# Interface substitutions in a minibinder against a bacterial polyketide cyclase

The target is a bacterial polyketide cyclase.

Target sequence: MTVIRIEESVTLPVTPEVTYGMITSEPGYETFIGWGPIPAIQGLEWHQGNPRIAGSHATVFSSDGSTHSERVVVAEPPYHYAVAIGDFASAFRLLTEGATERWVLSDVAEGTRIDRTFEFRLRSPLLWPLGAAFGAAFRKAVRVSHDEFRRITAPA

Starting binder sequence: RRITDRELRRLARWYRRQLRRFGENSSPEEVKRLGRTVLKLALYLYRSFKRRGDRDARELAEEMRRAIRLFARIFREEIRRARRRRRRRRRRRR

The predicted pose of the binder on its target:
């Protein structure tokens, strides 16, 4: 049971309530514009519920033509949001059986600190070297996403 | 950013040990299936890095190309070991 864990943080100059609203919005999802082998999110189709209701389920459409599922596991505004990610239709299905993504928001003097954690469960420990390479690329995609959040929340 | 040659050699030795351990508990077909998966994923990463075209991505693509060749050799060796182990087990059951 080998897990690739990615932890990234960013601080935004807006309240946790505004931050939570943004990260759970479709435009917020679309700030994930990808990097290298990591495709961009281009849209979502909610089959049940919406991103702000625990138990909700969506198909995510990516820039490489692939899809995956997301299920909202935690929706506790304004501080805690988590999703289960799976059903990869891309080459990623060979690497992982699924992932979790957790957002933890906190009040700080500068606004809101986001602590974001991804855990990808590898299908075999023998995939670890490829998992690590994927993880490095994914970390860059997360940082690019955080740059987008900083840009759209920056003071005028 | 770069792994040292010493670190890379340690990683390669670790990988060979893990694959041998897996192979000892697996059929030759299972080893072959894992090898195909590893090579498909390595090729996918290679193509993705090559497509970007910047210098860092080109360096990663070249490293992945070399890794593909190494993986192909390592898995061929382990498939042969798995086939020998199966033959020995079949003889002992007689």
């Amino acid at each position: 049971m080998t897990v690739i864990r990615i932890e990234e943080s960013v601080t935004l100059p807006v309240t946790p309530e505004v931050t939570y609203g943004m990260i759970t919005s479709e435009p917020g999802y679309e700030t994930f514009i990808g990097w290298g082998p990591i495709p961009a999110i281009q849209g979502l189709e909610w089959h049940q519920g919406n991103p702000r209701i625990a138990g909700s389920h969506a198909t995510v459409f990516s820039s490489d033509g692939s899809t995956h599922s997301e299920r909202v596991v935690v929706a506790e505004p304004p501080y805690h949001y988590a999703v289960a990610i799976g059903d990869f239709a891309s080459a990623f299905r060979l690497l992982t059986e699924g992932a979790t993504e957790r957002w933890v928001l906190s009040d700080v003097a500068e606004g809101t600190r986001i602590d974001r954690t991804f855990e990808f469960r590898l299908r075999s420990p023998l995939l670890w070297p490829l998992g690590a390479a994927f993880g490095a690329a994914f970390r860059k995609a997360v940082r690019v996403s955080h740059d987008e959040f900083r840009r759209i929340t920056a003071p005028a | 950013r770069r792994i040292t040659d010493r670190e890379l050699r340690r990683l390669a030795r670790w990988y060979r040990r893990q694959l041998r351990r897996f192979g000892e508990n697996s059929s030759p077909e299972e080893v072959k299936r894992l090898g195909r998966t590893v090579l498909k994923l390595a090729l996918y990463l290679y193509r993705s890095f090559k497509r970007r075209g910047d210098r860092d991505a080109r360096e990663l693509a070249e490293e992945m190309r070399r890794a593909i060749r190494l993986f192909a050799r390592i898995f061929r060796e382990e498939i042969r070991r798995a086939r020998r182990r199966r033959r020995r087990r079949r003889r002992r059951r007689r």

All structures and binding outcomes here are computed predictions, with no experimental measurements behind them.

## 1. Y44F

Binder Y44, in helix 2, lies against target A91 and F92 and hydrogen-bonds to the backbone of target P37. Y44F is predicted to strengthen binding and is carried forward. F44 gives up the hydrogen bond but touches all three residues, suggesting that this nonpolar patch suits the ring better without its hydroxyl.

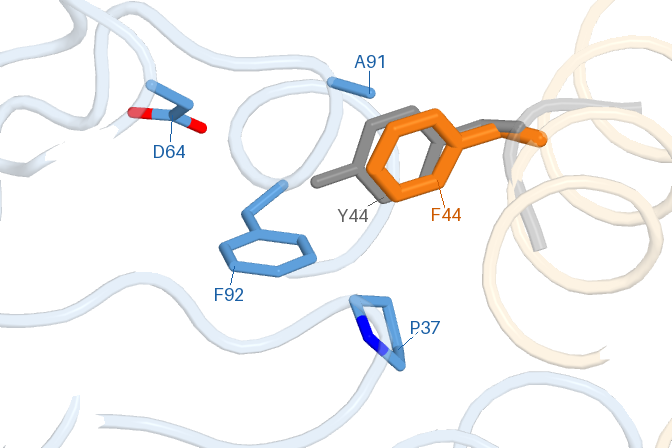
Y44F near target P37, D64, A91 and F92, with the old side chain in gray, the new one in orange and target residues in blue. Each close-up shows one of several predicted models, with close polar atoms joined by dashes; the text follows the consensus of the predictions, so the two can differ.

## 2. T37E

T37E replaces a helix 2 threonine that only grazes target L94. Predicted affinity is much lower than for the best design so far, and the substitution is dropped. No reliable bound model emerges, possibly because a longer, charged side chain is poorly accommodated beside the target leucine.

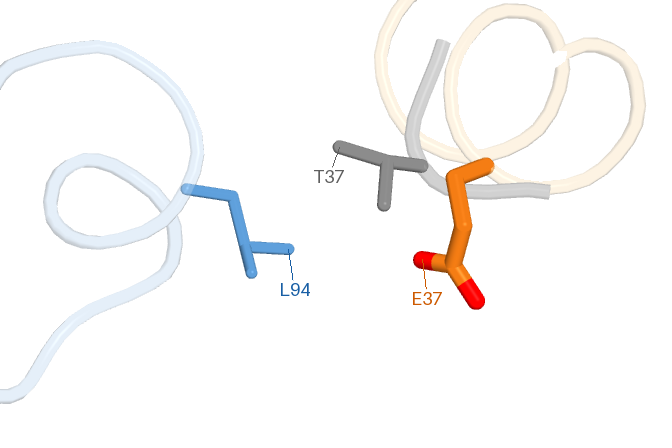
T37E beside target L94.

## 3. F49P

Binder F49, in helix 2, contacts target W35, P37 and A137. F49P is predicted to weaken binding greatly, so F49 stays. The variant cannot be placed on the target with confidence. Proline removes the aromatic ring and probably also distorts the helix.

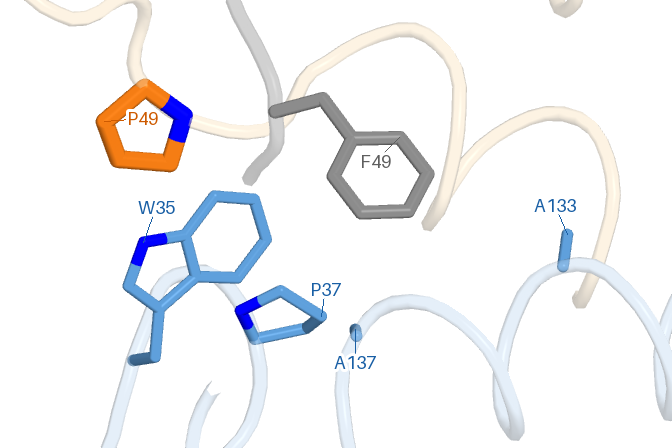
F49P laid onto the earlier design's pose, with target W35, P37, A133 and A137.

## 4. A42L and L60I

This variant pairs A42L in helix 2 with L60I in helix 3. Binder A42 brushes target L130, while binder L60 rests against target W35. Predicted affinity is far lower, and neither substitution is kept. The bound arrangement is uncertain. Crowding at position 42 or β-branching at position 60 could be responsible, but the effects cannot be separated.

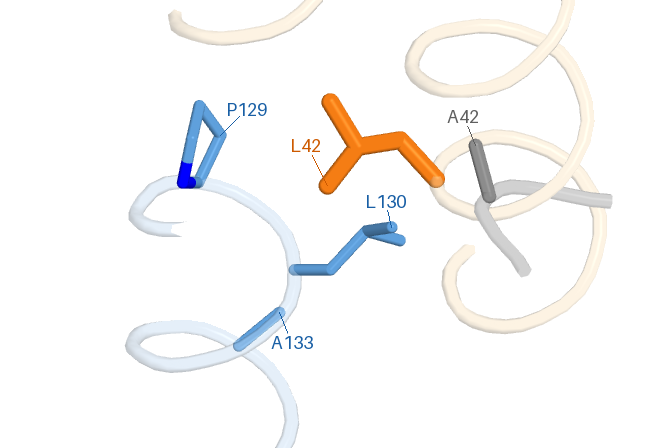
A42L with target P129, L130 and A133.

## 5. L45I

In helix 2, binder L45 bridges target P37 and L130. L45I is predicted to diminish binding sharply and is discarded. The modelling yields no dependable complex. Isoleucine is as large as leucine but branches nearer the backbone, so shape appears to matter here as well as hydrophobicity.

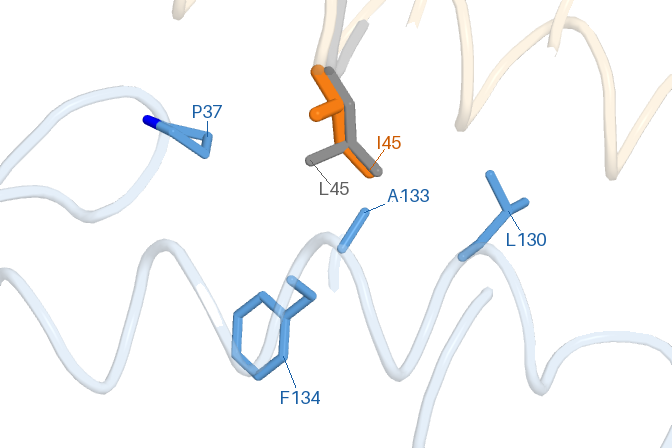
L45I with target P37, L130, A133 and F134.

## 6. M64F and F71P

M64F and F71P both alter helix 3, where binder M64 meets target L130 and binder F71 meets target P129. Together they give much lower predicted affinity, and both are set aside. No binding mode is well defined. Proline may disrupt the helix, although the bulkier F64 could also contribute.

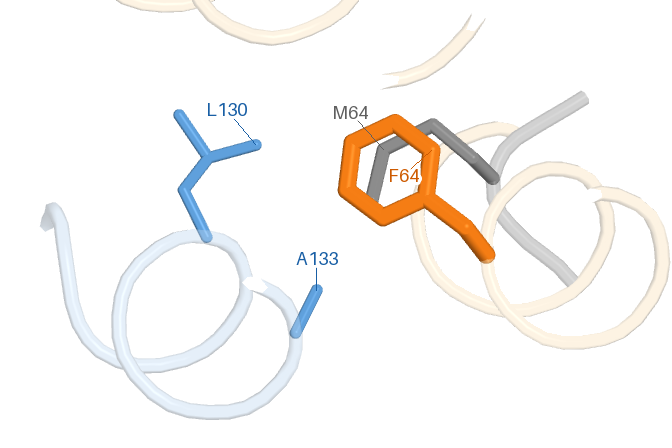
M64F with target L130 and A133.

## 7. F71H

F71H changes only the binder ring that lies against target P129. It is predicted to weaken binding substantially, and F71 is retained. The new contacts cannot be modelled reliably. Histidine is smaller and more polar, which suggests that the target proline favors a nonpolar partner here.

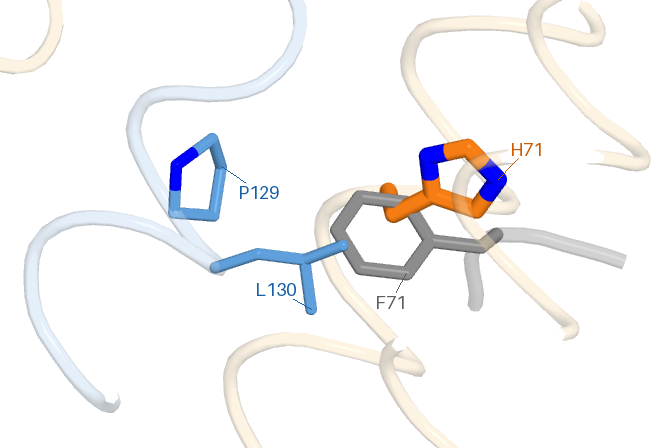
F71H with target P129 and L130.

## 8. A42V and S48A

A42V and S48A fall in helix 2, where binder A42 lightly contacts target L130 and binder S48 sits against target P37. Predicted affinity is far lower, leaving the best design so far unchanged. The binder finds no convincing position on the target. As in variant 4, a larger residue 42 may cause crowding, but loss of the serine hydroxyl is also a possible cause.

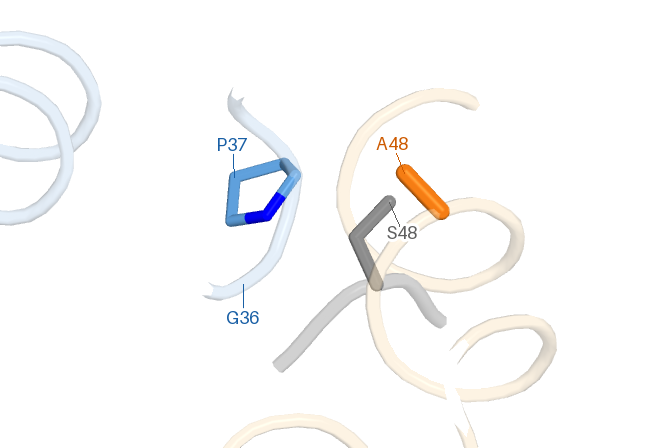
S48A with target G36 and P37.

## 9. Y15L

Binder Y15, in helix 1, touches target L126 and P129 and hydrogen-bonds to the L126 backbone. Y15L is predicted to diminish binding greatly and is not adopted. The resulting complex is too uncertain to interpret. Leucine offers neither the ring nor the hydroxyl, and either loss could matter.

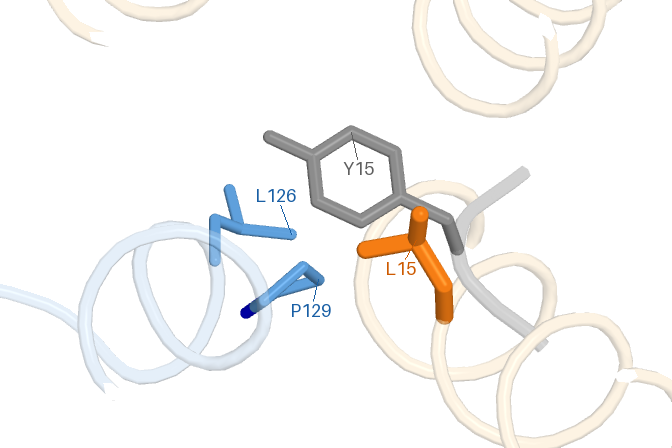
Y15L with target L126 and P129.

## 10. F22I

F22I replaces another helix 1 ring that contacts target L126. With this substitution predicted affinity is much lower, so it is dropped. No trustworthy bound structure results. The shorter, β-branched isoleucine may be unable to cover the target leucine as the ring does.

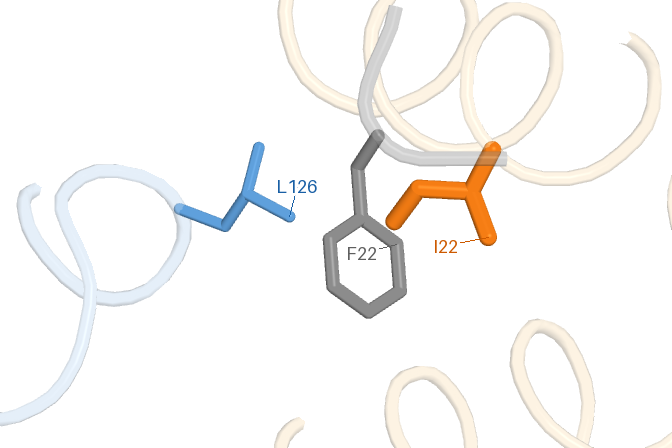
F22I beside target L126.

## 11. F49K

F49K revisits the binder phenylalanine that spans target W35, P37 and A137. The variant is predicted to weaken binding severely and is rejected. Its placement on the target is unresolved. Because lysine, unlike proline, is well suited to helices, the two results at this position point to a need for the large hydrophobic side chain.

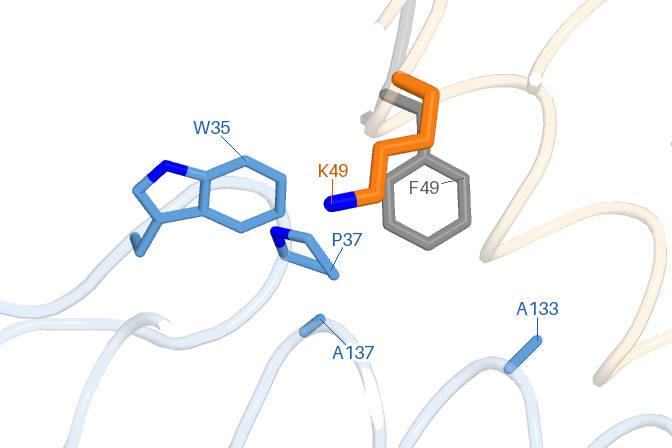
F49K laid onto the earlier design's pose, with target W35, P37, A133 and A137.

## 12. L60V

L60V shortens the helix 3 leucine that leans on target W35. Predicted affinity is far lower, and L60 remains. V60 makes no persistent contact with the target. In addition, binder F49 loses target A137, binder A57 loses target W35, and the salt bridge from binder D56 to target K140 disappears. The reach of leucine probably helps seat this whole region.

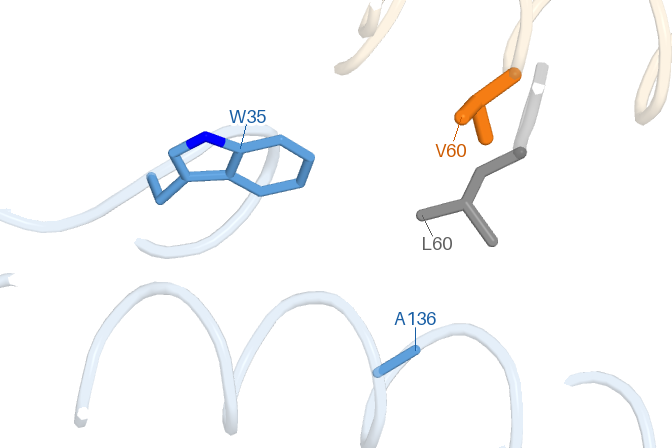
L60V with target W35 and A136.

## 13. F22Y

F22Y adds a hydroxyl to the helix 1 ring lying on target L126. It is predicted to boost binding and joins Y44F in the best design so far. Y22 still touches L126, while binder F44 loses target F92, and binder L45 and M64 lose target L130. These contacts do not explain the gain, although the contrast with F22I suggests that the position favors an aromatic ring.

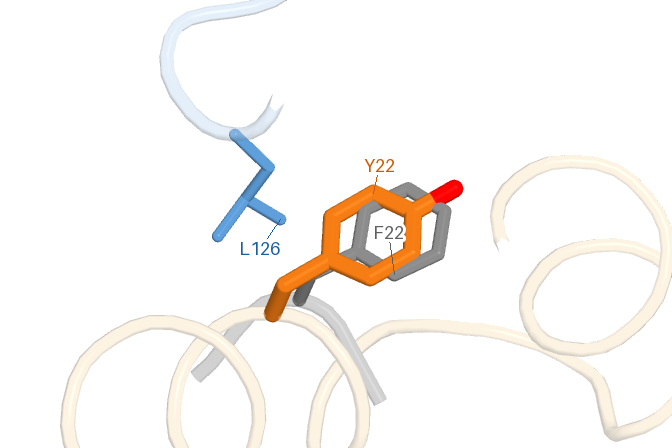
F22Y beside target L126.

## 14. S26H and L34F

S26H changes a binder loop residue with no lasting target contact, and L34F changes a helix 2 residue that touches target L126. Predicted affinity is higher, and both are carried forward. H26 likewise forms no stable contact, whereas F34 reaches target S124, L126 and L127. Binder Q18 gains target L126, binder L45 regains target L130, and binder F49 gains target A133. The broader ring at position 34 is a plausible cause, but neither substitution is tested alone.

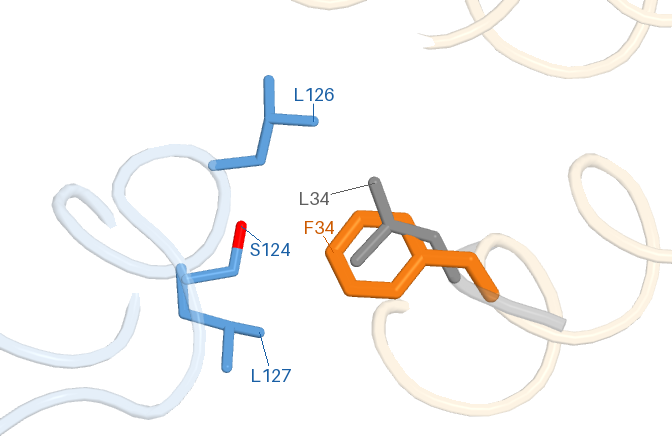
L34F with target S124, L126 and L127.

## 15. K40E and A57M

K40E reverses the charge of a helix 2 residue that skims target L94, and A57M enlarges a helix 3 residue touching target W35. The pair is predicted to diminish binding markedly and is not kept. E40 has no consistent target contact, and M57 still meets W35. Binder F49, L60 and M64 lose target W35, A136 and L130, respectively. Methionine may displace its neighbors from the target, though the charge reversal could also be involved.

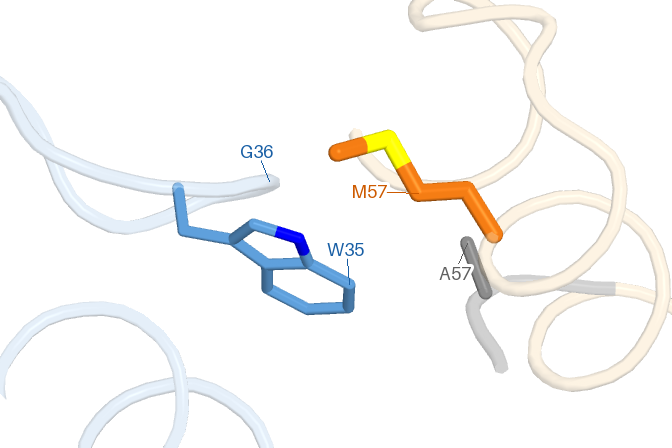
A57M with target W35 and G36.

## The final design and what the target favors

The best design overall is variant 14, which carries F22Y, S26H, L34F and Y44F. Its predicted affinity is much higher than that of the starting design, and its interface is modelled with confidence.

Final binder sequence: RRITDRELRRLARWYRRQLRRYGENHSPEEVKRFGRTVLKLALFLYRSFKRRGDRDARELAEEMRRAIRLFARIFREEIRRARRRRRRRRRRRR

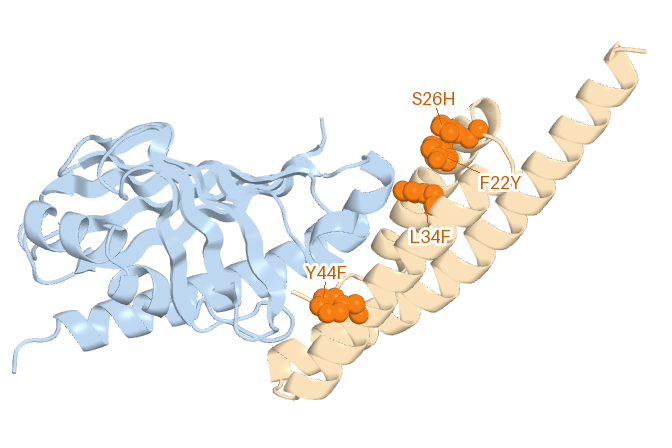
The whole final complex, with the target in pale blue, the binder in pale orange and side chains that differ from the start as orange spheres.

The predictions favor a largely hydrophobic binder face with closely matched side-chain shapes. Around target L126 and P129, they favor aromatic rings at binder positions 15, 22 and 71, and probably at 34. Tyrosine is preferred to leucine at 15 and to phenylalanine or isoleucine at 22, and phenylalanine is preferred to histidine at 71.

Along helix 2, the favored binder residues are phenylalanine at 44, against target P37, A91 and F92, and leucine at 45, between target P37 and L130. Phenylalanine at 49 covers target W35, P37, A133 and A137. In helix 3, leucine at 60 supplies the reach to meet target W35 and A136. Binder L41 contacts target A91, L94, L95 and L130, and binder D56 forms a salt bridge with target K140, but neither position is varied.

The predictions disfavor proline within the interface helices, glutamate at binder position 37, lysine at 49, and β-branched replacements at 22, 45 and 60. Enlarging binder A42 or A57 also calls for caution, although that evidence comes only from paired substitutions.